Designing an antibody against a hydroxymethyldihydropteridine diphosphokinase

The target is 2-amino-4-hydroxy-6-hydroxymethyldihydropteridine diphosphokinase, a folate biosynthesis enzyme, from Acidithiobacillus ferrooxidans.

Target sequence, possibly only part of the protein: MIAWISIGSNLDLPVAQVRQALESLAAVPESTLLWHSHLYQTAPVGGVPQPAFVNAVARLQTALPDRDLLSHLQMLEAAAGRRRAEEIYWGPRVLDLDLLSYGSTHSTDPELTLPHP

Starting antibody Fv: VH: EVQLQESGPSLVKPSQTLSLTCSVTGDSVTNIGWSWIRKFPGNKLEYMGYIFDEELYYYHPSLKSRISITRDTSKNQHYLQLSSVTTEDTATYYCANSKFDYWGEGTLVTVSA VL: DIVLTQSPATLSVTPGDSVSLSCRASQSIVSYLHWYQQKSHESPRLLIKYASKLDSGIPSRFSGSGSGTDFTLSINSVETEDFGMYFCQQKLIGPSTFGGGTKLEIK

Here is the predicted structure of the unmutated complex.
């Protein structure tokens, strides 16, 4: 299966966070990192004053089921020190990993919406 | 099957640059990220960094000012350079793939006057 | 960095004994802990991945257990070929880190 993943960060050295996340994606079990975009910067969404985001997109070949892959991405976010007490809606993030698509899978599950809106 | 082999000098003087080569043979198309690890005399292992390509690489923060990891895809080789070495850099140096399931044989580098 | 603490530092046993090696993480790594064997003059060899999954070709006398911060590598009936160093590694958080190792030696 081919999975597309977006990576974003605007805290704790965002370029390094995005690069470390891409390295971690290359080491995901039963998976191979096929391709990654250049790193690019975007403005934050909403009215919260915060630094710009550094982003990338990755293409992963995986034998993991979609829910297992999502669970791994969530563990990587948690491990990066996502600070819940300081986190607000559309606020700063140490690391965001989103599963954009997983093969041709369609899911309306709120916890795993595919393709990602 | 992927095979990795380190090569380079076994003795380096303090303040010089340590330069090592990792040569990769076999089917390496599916293993495109490569790491360097060293083992100190007390059996402590240290992850030094990796390279995927010229835009995606990582260096351990403790080494960031002294380390460079590069590659030559036409030769199927990757390179480690560590500048300004001291006796504390004496170690066995290994290259490995990004999943750490293929390791080179290791090469002992001694830093001594 | 996540510190992995292995104990004991040295374990002296007779072939046929069963042993357990400990690895403790400074913070939870869930089950993202891998075990390696390194014999004298050899490179590390992956034994156990994700705390409990035996790598292909590894003898069934090896097993792994644990989650969170406490992990164990077990060897049922040690064979003479098993003597050497054993390392744990985490690959979930930040730079990958290794434990200090346990030397398994003949009594």

The site spans two helical stretches of the target, R19 to A27 and H72 to A80, plus the strand and loop residues from V28 to H38. Numbering is sequential along each chain, rather than by an antibody scheme. Every structure and outcome here comes from computer prediction, with nothing measured in the lab. Each trial edits the incumbent, the best design so far, and is compared with it.

Trial 1. Light-chain G94S, in CDR-L3, leaves predicted affinity about level. The glycine only grazes target Q20, while serine rests against it and hydrogen-bonds to target E23. Heavy-chain Y58 loses its own contact with Q20, which may offset the gain. The starting design remains the incumbent.

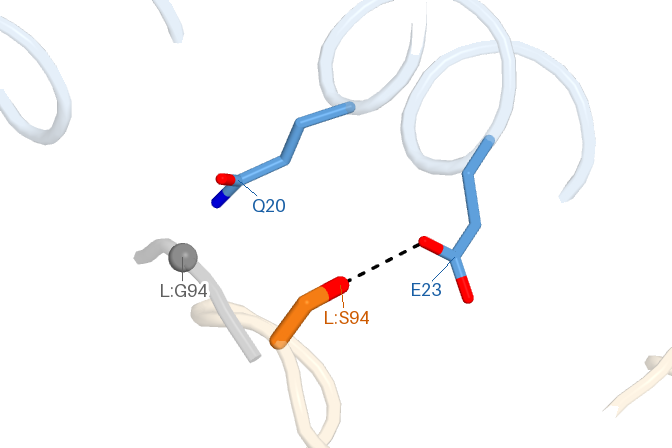
Light-chain G94S beside target Q20 and E23, with the old side chain gray, the new one orange and target residues blue. Dashes in these pictures mark polar contacts in a single prediction; the text follows the consensus of the predictions, so the two can differ.

Trial 2. Heavy-chain Y58S and S98Q together are predicted to boost binding. In CDR-H2, the tyrosine lying against target Q20 gives way to a serine that hydrogen-bonds to target E23. In CDR-H3, the longer glutamine settles on target A26, which serine only brushes. Either could help, and neither is tested alone. Both edits enter the incumbent.

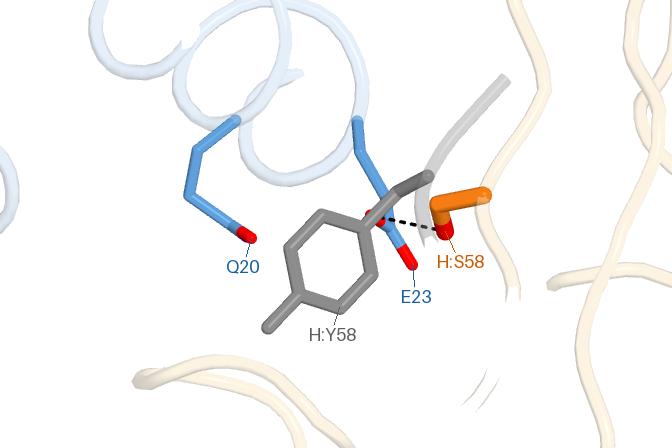
Heavy-chain Y58S with target Q20 and E23.

Trial 3. With heavy-chain K99Y, in CDR-H3, predicted affinity falls. Lysine hydrogen-bonds to the target backbone at A26 and S31. Tyrosine keeps only the A26 bond, and heavy-chain Q98 slips off A26. A flexible chain ending in an amine probably reaches these backbone oxygens more easily than a rigid ring does. The lysine stays.

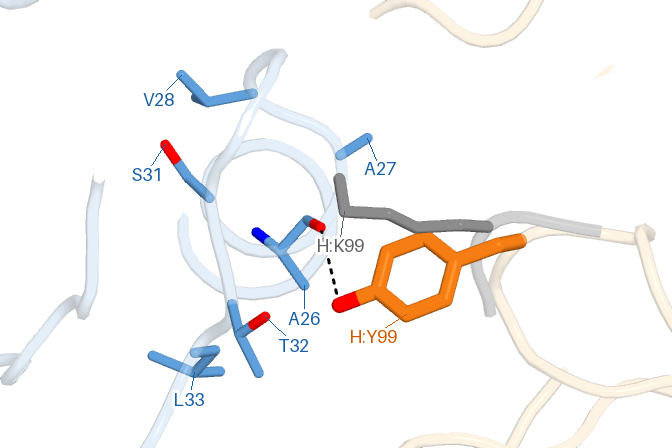
Heavy-chain K99Y with target A26, A27, V28, S31, T32 and L33.

Trial 4. Light-chain S96K, in CDR-L3, is predicted to stabilize the complex. Serine makes no lasting contact, whereas lysine forms a salt bridge with target E23. Nearby, light-chain Y32 replaces light-chain K91 against target A27. Giving the glutamate an oppositely charged partner is the likeliest source of the gain, and the edit is carried forward.

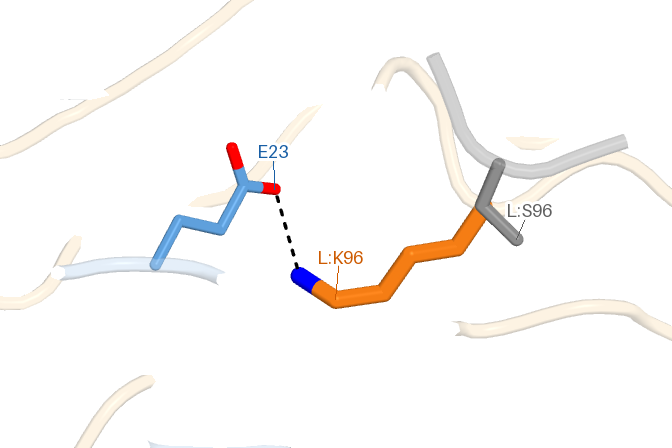
Light-chain S96K with target E23.

Trial 5. Light-chain G94S, tried on this new incumbent, makes little difference to predicted affinity. Glycine now hydrogen-bonds through its backbone to target Q20. Serine gives that up for a glancing touch on target E23, and light-chain L92 loses its backbone bond to target S24. These losses do not explain the level result. The edit is not kept.

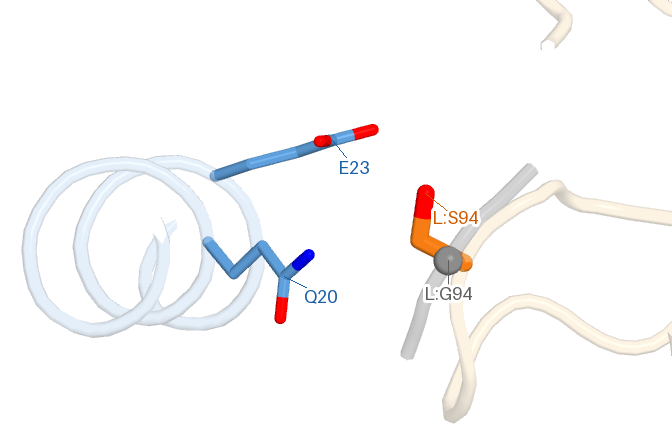
Light-chain G94S with target Q20 and E23.

Trial 6. Predicted affinity is lower with light-chain Y32E, in CDR-L1. Tyrosine lies against target A27 and H72 and hydrogen-bonds to the histidine. Glutamate touches target M75 instead, and the bond from light-chain L92 to target S24 disappears. A small, charged side chain seems a poor substitute for a ring on this largely nonpolar surface, so tyrosine remains.

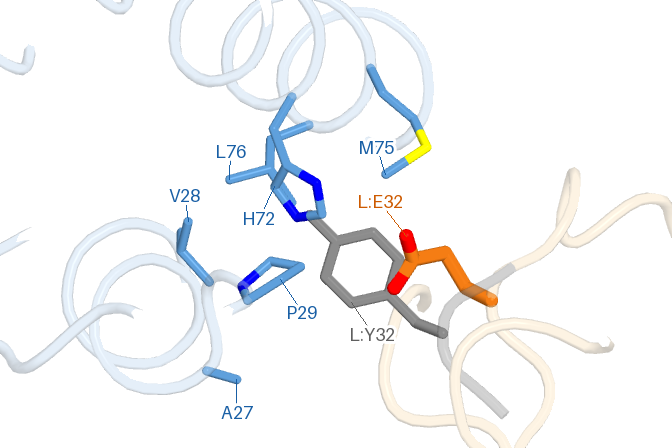
Light-chain Y32E with target A27, V28, P29, H72, M75 and L76.

Trial 7. Light-chain Y50R, in CDR-L2, is predicted to diminish binding. Tyrosine covers target P29 and hydrogen-bonds to the backbone of target A27. Arginine abandons both for a salt bridge with target E30, while light-chain Y32 also leaves A27. The new charge pair apparently cannot repay the lost packing, and the incumbent stands.

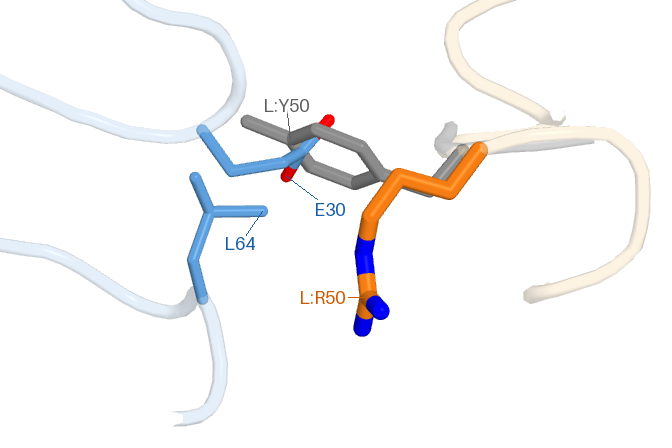
Light-chain Y50R with target E30 and L64, the old binder laid onto the new pose.

Trial 8. Light-chain L92P, in CDR-L3, is predicted to destabilize the complex. Proline preserves the backbone bond to target S24, but trades leucine's contact with target A79 for packing on S24, A27 and L76. Light-chain Y32 loses A27. The stiff proline may reshape the loop at that tyrosine's expense. Leucine is retained.

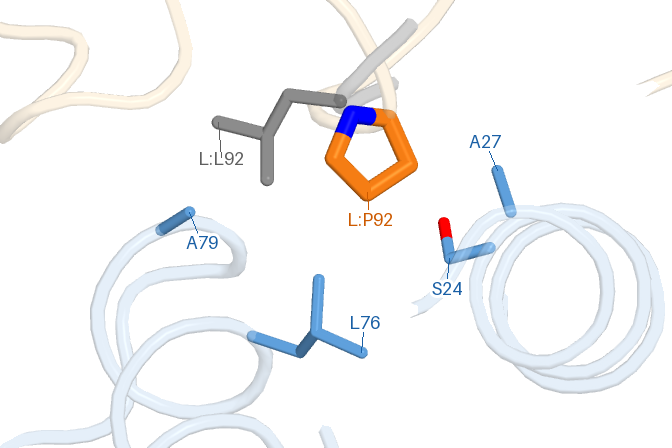
Light-chain L92P with target S24, A27, L76 and A79.

Trial 9. Predicted affinity holds steady with light-chain Y50M. Methionine loses tyrosine's bond to the backbone of target A27 but still covers target P29. Read alongside the arginine result, this suggests that nonpolar contact with the proline matters more than the hydrogen bond. The incumbent keeps its tyrosine.

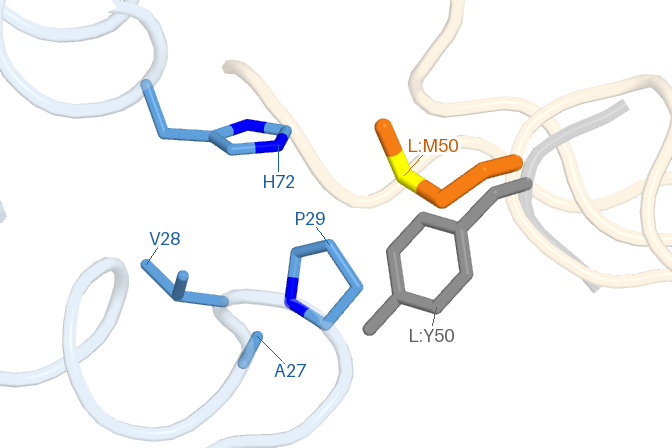
Light-chain Y50M with target A27, V28, P29 and H72.

Trial 10. Heavy-chain K99V lowers predicted affinity. Lysine here hydrogen-bonds to the backbone of target S31, whereas the short, nonpolar valine merely skims target A26. Both valine and tyrosine forfeit the S31 bond, which points to it as a useful contribution from lysine. The edit is dropped.

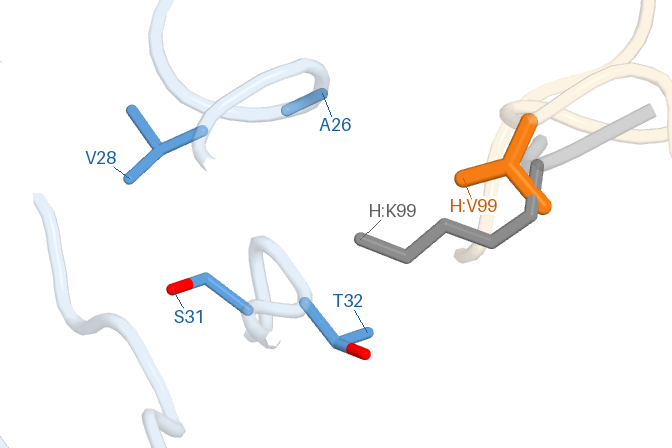
Heavy-chain K99V with target A26, V28, S31 and T32.

Trial 11. With light-chain V30F, in CDR-L1, predicted affinity rises. Both side chains sit against target M75, so no new partner accounts for the improvement. The broader ring plausibly buries more of the methionine, whose sulfur-containing side chain pairs well with aromatics. Phenylalanine joins the incumbent.

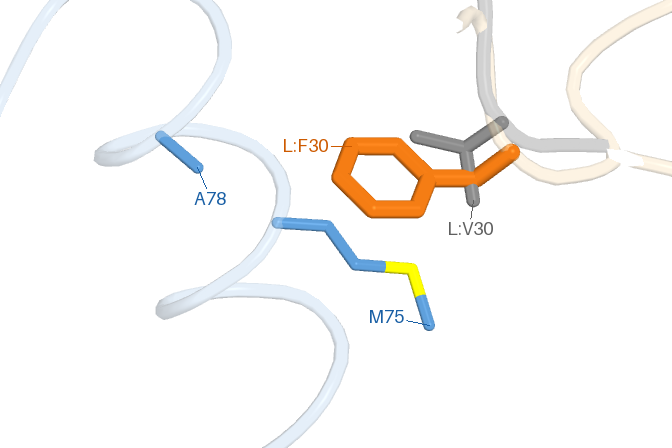
Light-chain V30F with target M75 and A78.

Trial 12. Light-chain G94S, now alongside that phenylalanine, leaves predicted affinity essentially unchanged. Serine keeps glycine's backbone bond to target Q20 and adds a hydrogen bond to target E23, but light-chain I93 comes away from target Q20 and A80. The gain and loss may cancel, and glycine stays.

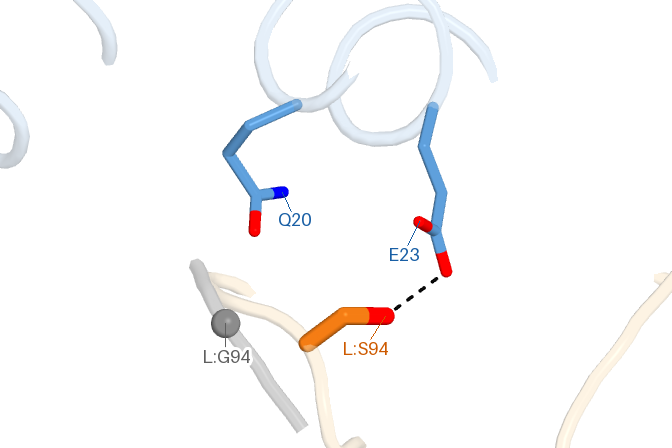
Light-chain G94S with target Q20 and E23.

Trial 13. Light-chain Y32M is predicted to weaken binding. Tyrosine now spans target A27, V28, P29 and H72. Methionine holds A27 and H72 and reaches target M75, but loses V28, P29 and the hydrogen bond to H72. Since glutamate also fares worse, the position seems to need the ring, its hydroxyl or both. The incumbent is unchanged.

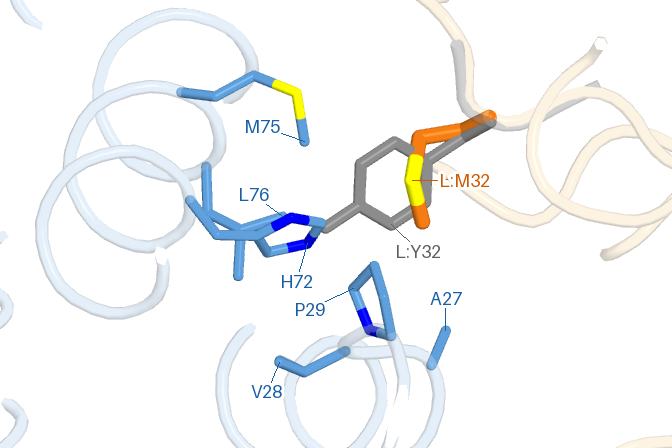
Light-chain Y32M with target A27, V28, P29, H72, M75 and L76.

Trial 14. Heavy-chain L56I, in CDR-H2, has no clear effect on predicted affinity. Either isomer nestles against target R19, L22 and H36, though the neighbors rearrange. Heavy-chain I32, Y50 and F52 gain contacts with target L33, R19 and E23, respectively. Heavy-chain F52 and D53 stop packing on H36, and heavy-chain S58 loses its bond to E23. The exchange appears even, and leucine remains.

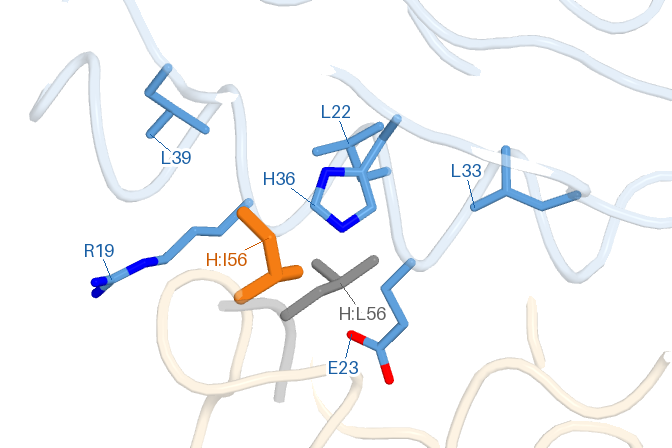
Heavy-chain L56I with target R19, L22, E23, L33, H36 and L39.

Trial 15. Predicted affinity is about the same with heavy-chain Q98E. Glutamine rests on target A26, while the similarly sized glutamate only just reaches it. That contact may therefore contribute little, although this does not settle which edit helps in trial 2. Glutamine is kept.

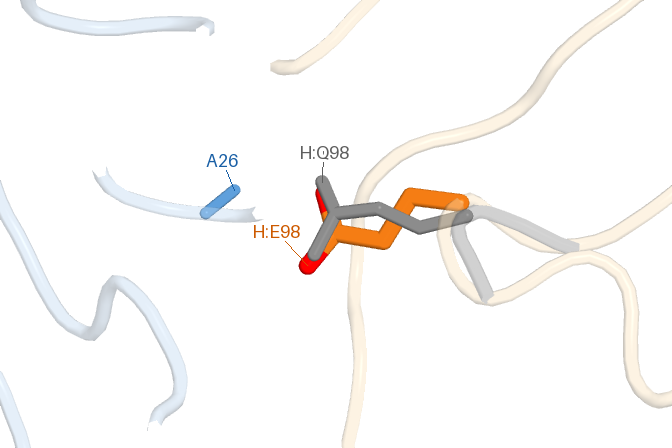
Heavy-chain Q98E with target A26.

Trial 16. Predicted affinity falls with light-chain I93H, in CDR-L3. Isoleucine fits against target Q20, A79 and A80, but histidine retains only A79. Light-chain G94 also loses its bond to Q20, and light-chain K96 stops packing on target E23. The flat, polar ring probably fits poorly between the helices and unsettles the loop. Isoleucine stays.

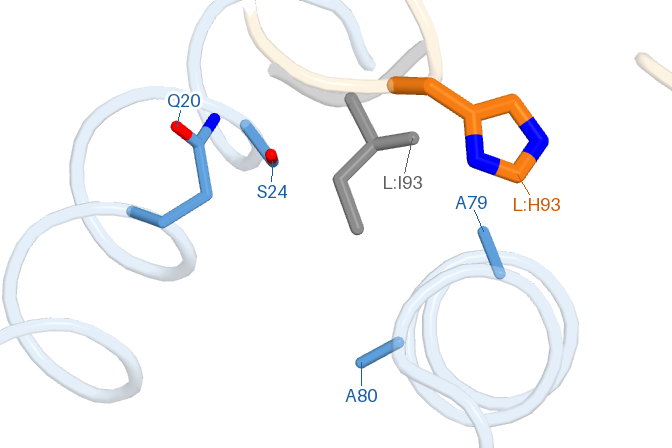
Light-chain I93H with target Q20, S24, A79 and A80.

Trial 17. Light-chain F30Y neither raises nor lowers predicted affinity appreciably. Both rings lie against target M75, and the added hydroxyl finds no steady partner. The ring itself seems to be what counts, and phenylalanine remains.

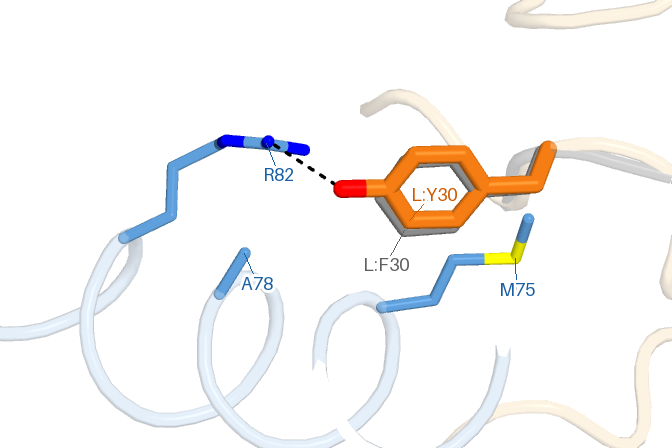
Light-chain F30Y with target M75, A78 and R82.

The best design overall comes from trial 11 and carries heavy-chain Y58S and S98Q with light-chain S96K and V30F. Its predicted affinity is far higher than the starting design's, and its interface is modelled with confidence.

Final antibody: VH: EVQLQESGPSLVKPSQTLSLTCSVTGDSVTNIGWSWIRKFPGNKLEYMGYIFDEELYSYHPSLKSRISITRDTSKNQHYLQLSSVTTEDTATYYCANQKFDYWGEGTLVTVSA VL: DIVLTQSPATLSVTPGDSVSLSCRASQSIFSYLHWYQQKSHESPRLLIKYASKLDSGIPSRFSGSGSGTDFTLSINSVETEDFGMYFCQQKLIGPKTFGGGTKLEIK

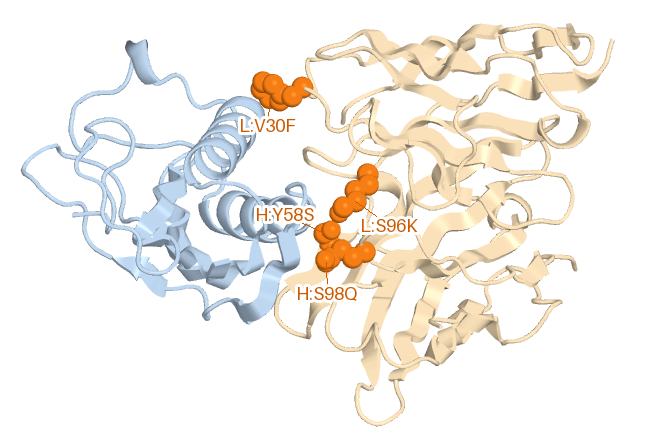
The final complex, with the target pale blue, the binder pale orange and side chains that differ from the start as orange spheres.

For this target, the predictions favor a positive charge at light-chain 96 facing target E23, and an aromatic ring at light-chain 30 over target M75. They favor tyrosine at light-chain 32, stretching from target A27 to H72, and tyrosine or methionine at light-chain 50 over target P29. Light-chain L92 and I93 supply aliphatic packing around target A79, with a backbone bond from L92 to target S24.

On the heavy chain, S58 and Q98 are favored as a pair, and position 56 accepts leucine or isoleucine. Lysine is preferred at heavy-chain 99, although it is not among the final model's steady contacts. Heavy-chain F52, D53 and E55 meet target L33, H36 and H38, and light-chain K53 pairs with target E30, but these binder positions go untested.

The predictions argue against glutamate or methionine at light-chain 32, arginine at 50, proline at 92 and histidine at 93, and against tyrosine or valine at heavy-chain 99. Serine at light-chain 94 offers no advantage. Overall, they favor adding polar contacts where the existing packing survives, and keeping the target's nonpolar patches covered.